Engineer: The target is a DUF3168 domain-containing protein from Limosilactobacillus, possibly just one domain of it.

Target sequence: MGPEADLIVQVKKALHQVRAPVYYDGQKHDAEYPQVIIDLSNIQNEPRSYKGIEETKLTISVDVYSKIERLDILLDISNQVRNIMQQVRCAHWRSEFDDYSVRILVDESYQGESLKRAAFLFDFITYGIAIKKGND

Starting minibinder: MPRRRARRLSELSPEERERFERLLERLRELDEEVLASGAESFDEYADVSEEMDEIAGPGSGIPEIAREIEARQ

The predicted pose of the binder on its target:
């Protein structure tokens, strides 16, 4: 029971608000656009529980795809993703949003169709410290 | 709206504790699967943790009750 799964689950729950279907990377899905793909792209653990506190840096990738001619949709969904992701936290463990980056580029679908892609990386810091409900 | 606060092990009925312990074992298995490979494991993790929240309350409920159970083993 750790912050990695907690965070990814909360990301998917939060991104249900966007106006596009959201999939985990590797999940079977149709080639329909727009769509959003999420993945845990990096885990960087300070693994020794150094001084009794375990910190893990998690990078969540979020890729927004639209048809090549629909930059307006890409930008709209990307704005939703950006705003939502900065507020996402683990449900049970202390966590913090760190920073993000995004690149907008042209990509190809599995079937060879040209797409617009916003490639986000969201960095979080997670701790092995359970969340207290509200301030004491 | 979830329960108002996190619970402790002593607040669980015997039936709640048995159910929580079964769910906890499943959640631990899913944690290992998530780290190893599994896009499909995230949806089940979400379902299991949600059921455990109904028993344990939000926030620290699940992790603290799990710690208390482990401390007694």
């Amino acid at each position: 029971m750790g912050p990695e799964a907690d965070l990814i689950v909360q990301v998917k729950k939060a991104l249900h608000q966007v106006r596009a279907p959201v999939y985990y990377d590797g999940q079977k899905h149709d080639a329909e656009y727009p769509q959003v793909i999420i993945d845990l792209s990096n885990i960087q653990n300070e693994p020794r529980s150094y001084k009794g506190i375990e910190e893990t840096k998690l990078t969540i990738s979020v890729d927004v795809y639209s048809k090549i001619e629909r930059l307006d949709i890409l930008l709209d969904i990307s704005n939703q993703v950006r705003n939502i992701m900065q507020q996402v936290r683990c449900a049970h463990w202390r966590s913090e949003f760190d920073d993000y980056s995004v690149r907008i580029l042209v990509d190809e679908s599995y079937q060879g169709e040209s797409l617009k892609r916003a490639a986000f990386l969201f960095d979080f810091i997670t701790y092995g410290i359970a969340i207290k409900k509200g301030n004491d | 709206m979830p329960r108002r606060r996190a619970r402790r092990l002593s607040e669980l009925s015997p039936e709640e504790r048995e159910r929580f312990e079964r769910l906890l074992e499943r959640l631990r298995e899913l944690d290992e699967e998530v780290l190893a490979s599994g896009a499909e494991s995230f949806d089940e993790y979400a379902d299991v943790s949600e059921e455990m929240d109904e028993i344990a309350g939000p926030g620290s409920g699940i992790p603290e009750i799990a710690r208390e159970i482990e401390a007694r083993q």

Analyst: All structures and effects on binding described here are computed predictions, not laboratory measurements.

Engineer: What does D53E do in the binder's second helix?

Analyst: It scores far below the starting design. Asp53 hydrogen-bonds to the target's His92, whereas the glutamate version cannot be placed reliably on the target. The charge is unchanged, so the extra side-chain length may be the problem.

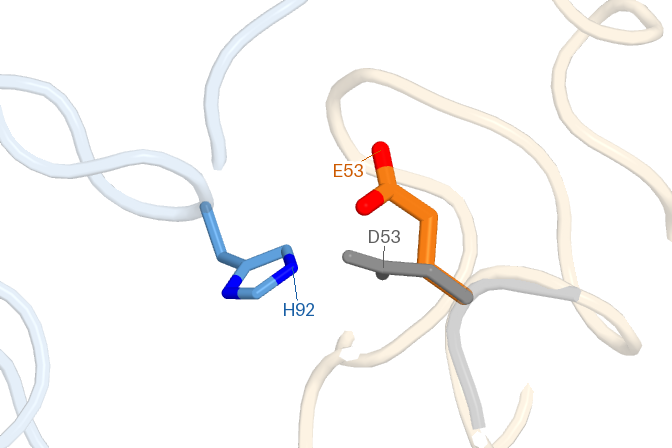
D53E near the target's His92, with the variant laid onto the earlier pose, the old side chain gray, the new one orange and target residues blue. Dashes in these pictures mark polar contacts in a single prediction; the text follows the consensus of the predictions, so the two can differ.

Engineer: And F42D, in the same helix?

Analyst: The swap is predicted to be severely damaging. Phe42 rests against the target's Ile8 and Tyr24, and with aspartate no dependable complex emerges. Burying a charge against that nonpolar patch would probably cost too much lost hydration.

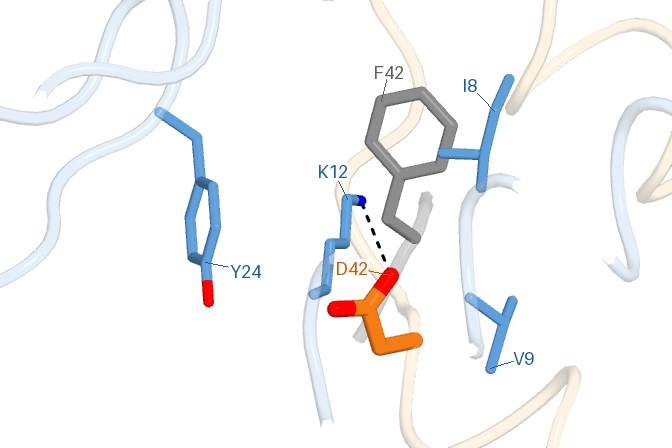
F42D with the target's Ile8, Val9, Lys12 and Tyr24.

Engineer: How about V34G/E64A, in the first and third helices?

Analyst: This is a much poorer predicted binder, and its placement is uncertain. Val34 touches the target's Ala5, while Glu64 has no consistent partner. Glycine removes a nonpolar contact and tends to loosen helices, which makes it the likelier cause, but the swaps are not separated.

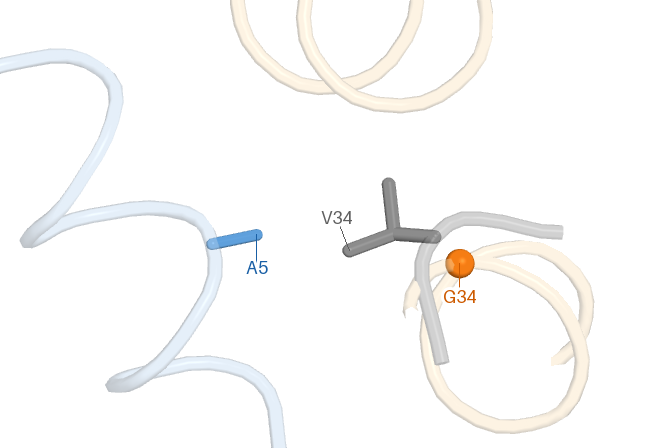
V34G with the target's Ala5.

Engineer: What happens with E50Y, in the second helix?

Analyst: The modelled interaction gets far weaker. Glu50 forms a salt bridge with the target's Lys13, and the tyrosine version finds no convincing position. A neutral ring cannot replace that charge pairing, and its bulk may also interfere.

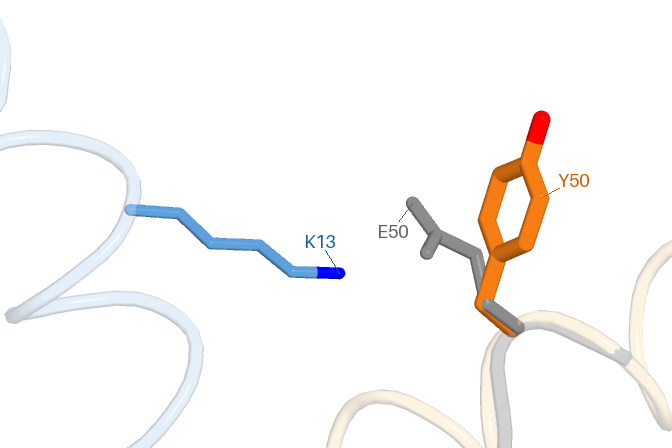
E50Y near the target's Lys13, with the variant laid onto the earlier pose.

Engineer: What about F42V?

Analyst: It scores above the starting design and becomes the best design so far. Valine trades phenylalanine's contacts with the target's Ile8 and Tyr24 for Val9 and Lys12, while the binder's Val34 picks up Ile8. The binder's Asp31 loses a hydrogen bond to the target's Met1 backbone, and Ala46 leaves Val9. A smaller side chain that stays nonpolar may let the helices settle differently.

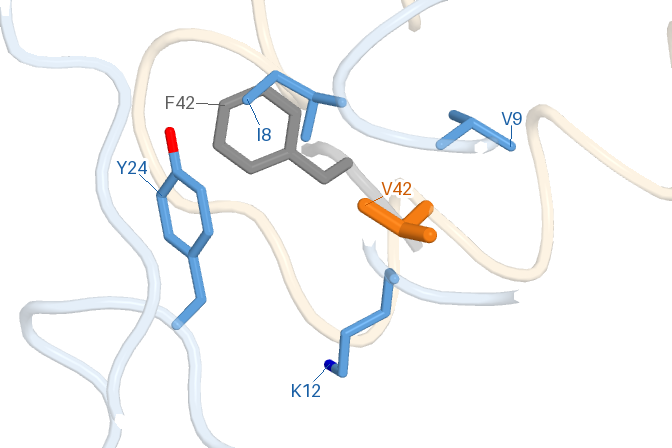
F42V with the target's Ile8, Val9, Lys12 and Tyr24.

Engineer: With Val42 carried forward, how does Y45F fare in that helix?

Analyst: It falls far below the best design so far. Tyr45 lies against the target's Ala5 and Val9; phenylalanine touches Ala5 and Asp6, and the binder's Val42 reaches Tyr24. Only a hydroxyl is removed, so that group seems to matter, perhaps for positioning the ring. The contacts alone do not explain so large a drop.

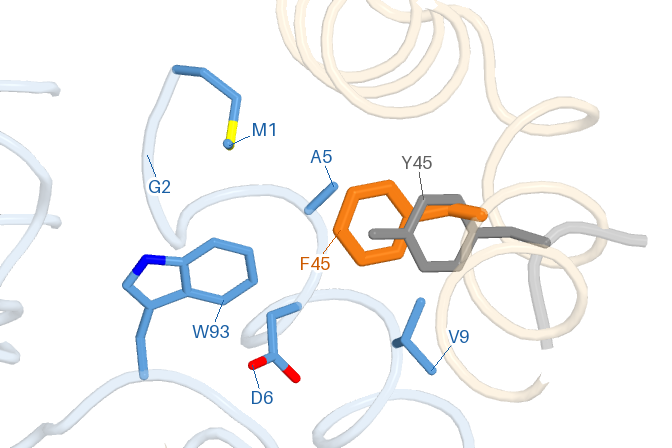
Y45F with the target's Met1, Gly2, Ala5, Asp6, Val9 and Trp93.

Engineer: And S41A/V42F, side by side in the second helix?

Analyst: The pair makes a poorer predicted binder. Neither serine nor alanine at 41 holds a target contact. Phe42 returns from the target's Val9 and Lys12 to Ile8 and Tyr24, and the binder's Val34 loses Ile8. Its Asp31 also switches backbone partners, from Gly2 to Met1. This largely reverses the earlier rearrangement, though Ala41 may contribute to the loss.

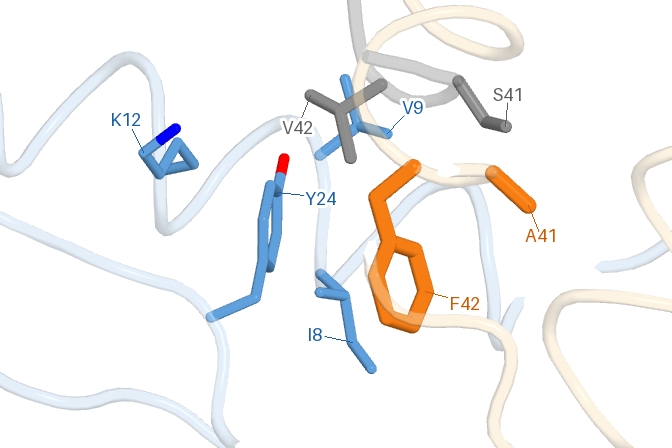
S41A/V42F with the target's Ile8, Val9, Lys12 and Tyr24.

Engineer: What does D53E do now that Val42 is present?

Analyst: Again the modelled interaction gets much weaker. Glutamate still touches the target's His92 but loses aspartate's hydrogen bond to it. The binder's Gly59 backbone bonds to His92 instead, and Val42 exchanges Lys12 for Ile8 and Tyr24. The longer side chain probably puts its carboxylate out of position.

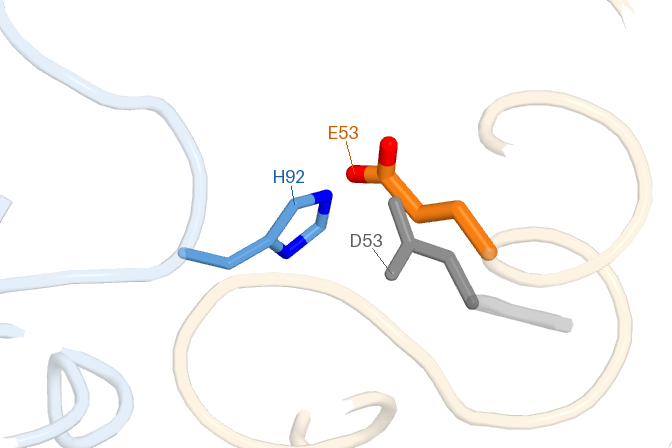
D53E with the target's His92.

Engineer: How does L35F/E64A do, in the first and third helices?

Analyst: It scores below the best design so far. Leu35 touches the target's Glu4, and phenylalanine adds Leu40; position 64 has no lasting contact either way. The binder's Val42 gains Ile8 and Tyr24 and Glu50 pairs with Lys13, but Val34 loses Ala5 and Ile8, and Asp31 loses its bond to Gly2. The ring may push the first helix away, although Ala64 could share the blame.

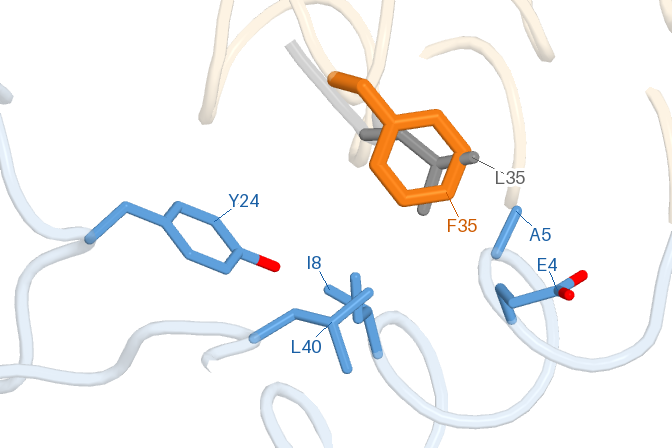
L35F with the target's Glu4, Ala5, Ile8, Tyr24 and Leu40.

Engineer: What about R4Q/E64K, in the opening loop and third helix?

Analyst: The pair is predicted to be tolerated, scoring about level, and is not carried forward. Neither arginine nor glutamine at 4 engages the target steadily here. Lys64 gains contact with the target's Ile129, and the binder's Leu24 with Met1. Even with a charge reversal, little changes overall, suggesting these positions are peripheral.

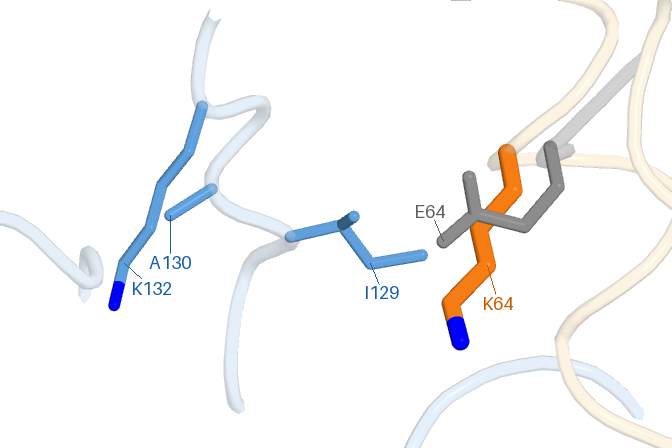
E64K with the target's Ile129, Ala130 and Lys132.

Engineer: And S37G, in the loop between the first two helices?

Analyst: This is a better predicted binder and becomes the best design so far. Serine only grazes the target's Tyr24, and glycine only grazes Asp25. The new contacts lie elsewhere: the binder's Leu24 meets Met1, and Val42 meets Tyr24. Glycine allows backbone angles that other residues disfavor, so it may ease the turn and help both helices settle.

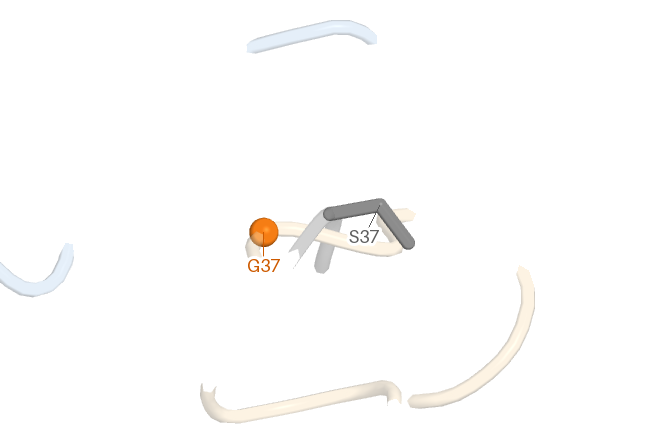
S37G, with the old binder laid onto the new pose and no target residue near enough to draw.

Engineer: Keeping Gly37, what does D53I/P63T do in the second and third helices?

Analyst: It is predicted to be heavily damaging. Isoleucine touches the target's His92 but cannot hydrogen-bond to it, while threonine keeps proline's contacts with His92 and Trp93. The binder's Ser49 now bonds to His92, but Asp43 loses its salt bridge to Lys12. Losing aspartate fits the earlier results, though removing proline's rigidity may also matter.

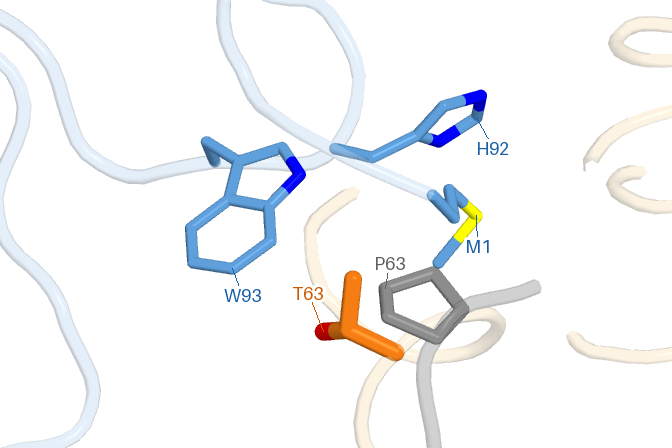
P63T with the target's Met1, His92 and Trp93.

Engineer: How does L35E fare?

Analyst: It scores far below the best design so far. Leucine lies against the target's Glu4. The new glutamate reaches the target's Ile43 but brings its negative charge close to Glu4, so repulsion is a plausible cause.

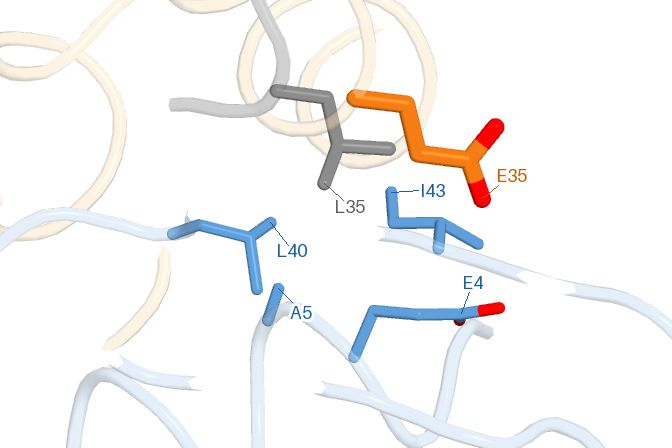
L35E with the target's Glu4, Ala5, Leu40 and Ile43.

Engineer: And I62R, in the third helix?

Analyst: Predicted binding is far poorer. Ile62 sits against the target's His92, and the arginine version has no trustworthy placement. A long, charged side chain probably suits this spot less well than a compact nonpolar one.

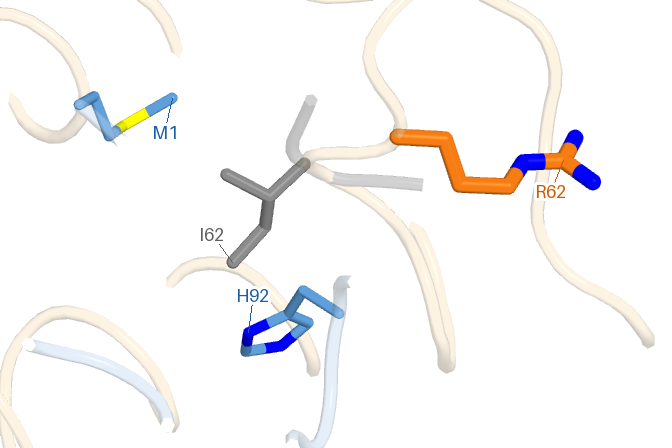
I62R near the target's Met1 and His92, with the variant laid onto the earlier pose.

Engineer: What happens with D31E/V42F, in the first and second helices?

Analyst: The modelled interaction gets stronger, making this the best design so far. Asp31 touches only the target's Met1; glutamate adds Ala5 and a hydrogen bond to the Gly2 backbone, despite approaching Glu4. Phe42 keeps valine's contacts with the target's Val9 and Tyr24 and adds Ile8 and Lys12. The binder's Tyr45 gains Asp6, and Arg8 meets the like-charged Lys132.

Engineer: How does that square with the earlier Phe42 designs?

Analyst: They have Asp31 and Ser37, so the preferred size at 42 may depend on its surroundings. Neither swap here can be credited alone.

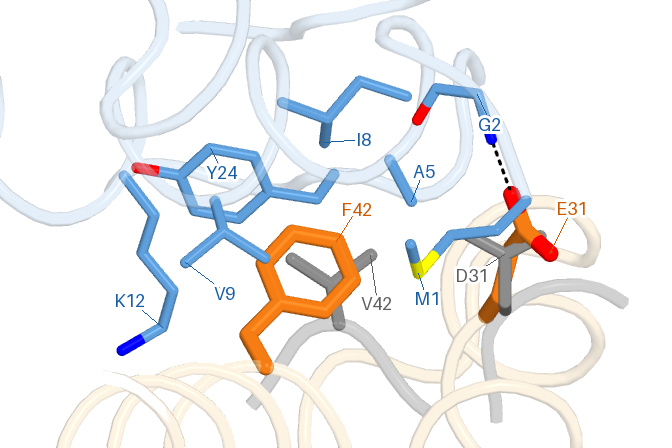
D31E/V42F with the target's Met1, Gly2, Ala5, Ile8, Val9, Lys12 and Tyr24.

Engineer: With both swaps carried forward, what about L35W?

Analyst: It is a much poorer predicted binder. Leucine touches the target's Glu4 and Ala5; tryptophan keeps Glu4 and reaches Leu40 and Ile43, but leaves Ala5. The binder's Val34 also loses Ala5, as it does in the Phe35 design. Large rings here seem to disturb the neighboring fit.

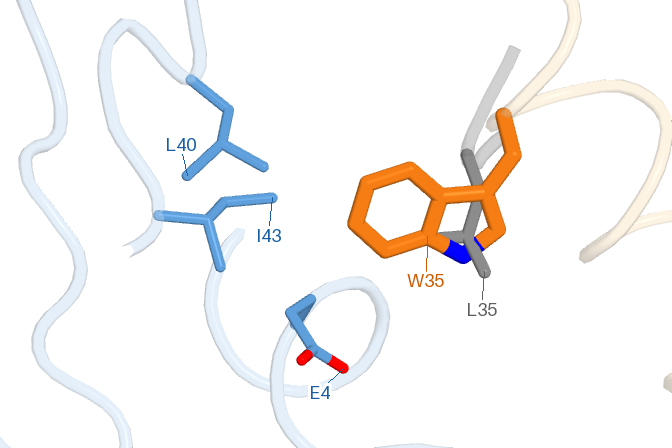
L35W with the target's Glu4, Leu40 and Ile43, the old binder laid onto the new pose.

Engineer: And E31Q?

Analyst: It scores about level with the best design so far, so Glu31 stays. Glutamine keeps the contacts with the target's Met1 and Ala5 and the bond to Gly2. The charge clash with Glu4 disappears, but so does the salt bridge from the binder's Asp43 to Lys12. Reach and hydrogen bonding appear to matter more than charge at 31.

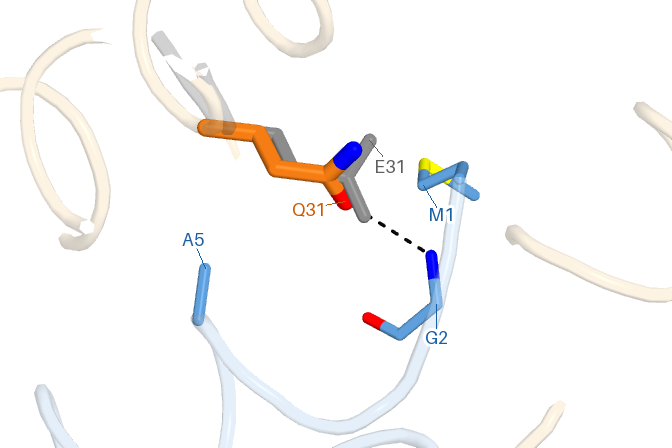
E31Q with the target's Met1, Gly2 and Ala5.

Engineer: What does I62H do?

Analyst: The modelled interaction weakens sharply. Isoleucine nestles against the target's Met1 and His92, whereas histidine only brushes His92 and Trp93. The binder shifts, gaining hydrogen bonds from Tyr45 and Ser49 but losing Asp43's salt bridge. Like arginine, this more polar side chain seems unable to replace isoleucine's nonpolar fit.

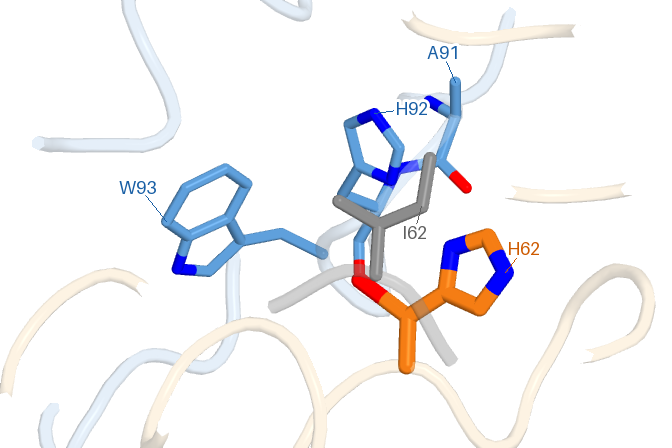
I62H with the target's Ala91, His92 and Trp93, the old binder laid onto the new pose.

Engineer: How about D53N?

Analyst: It scores below the best design so far, by less than the other swaps at 53. Asparagine still hydrogen-bonds to the target's His92 and adds a bond to the Ala91 backbone, but loses the close fit against His92. The binder's Asp43 salt bridge also goes. Together with the glutamate results, this suggests that both short length and negative charge count.

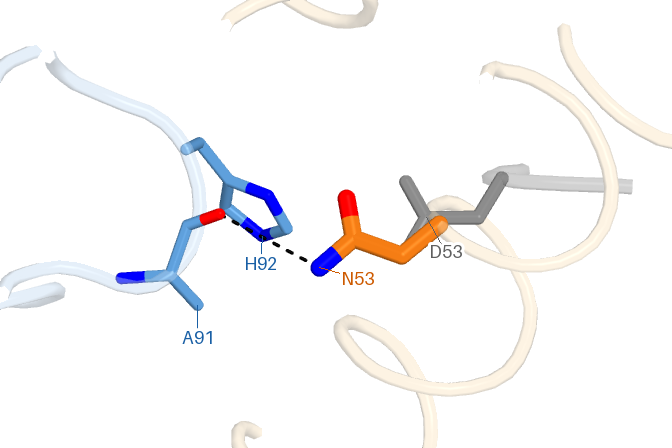
D53N with the target's Ala91 and His92.

Engineer: Which design is best overall?

Analyst: The one from D31E/V42F. With phenylalanine restored at 42, it differs from the start by D31E/S37G. It is a far better predicted binder than the start, and its interface is modelled with confidence.

Final sequence: MPRRRARRLSELSPEERERFERLLERLRELEEEVLAGGAESFDEYADVSEEMDEIAGPGSGIPEIAREIEARQ

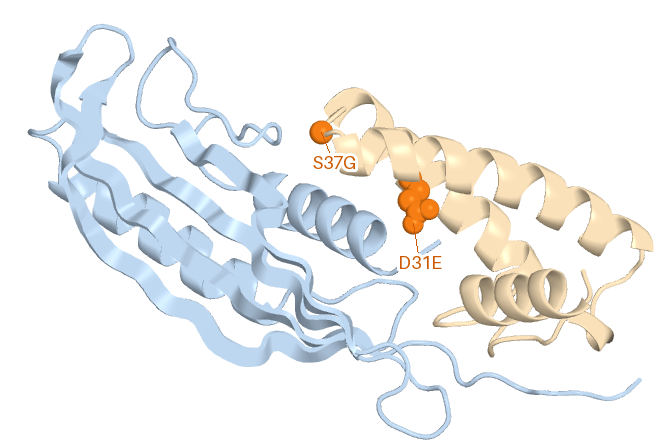
The final complex, with the target pale blue, the binder pale orange and side chains that differ from the start as orange spheres.

Engineer: What does this target want from a binder?

Analyst: The predictions favor nonpolar cover over the target helix carrying Ala5, Ile8 and Val9, supplied by the binder's Val34, Leu35, Phe42 and Tyr45. Tyr45 should keep its hydroxyl, and position 42 takes valine or phenylalanine depending on context. Glutamate or glutamine at 31 reaches the target's Gly2 backbone, and glycine suits the turn at 37.

Around the target's His92, they favor a short acid at binder position 53 and isoleucine at 62, with Pro63 alongside against Trp93. The binder's Asp43 and Glu50 complement the target's Lys12 and Lys13.

They disfavor aspartate at 42, an acid or large ring at 35, tyrosine at 50, arginine or histidine at 62, and lengthening or neutralizing Asp53. Glycine at 34 and threonine at 63 are suspect, though each appears only with another swap.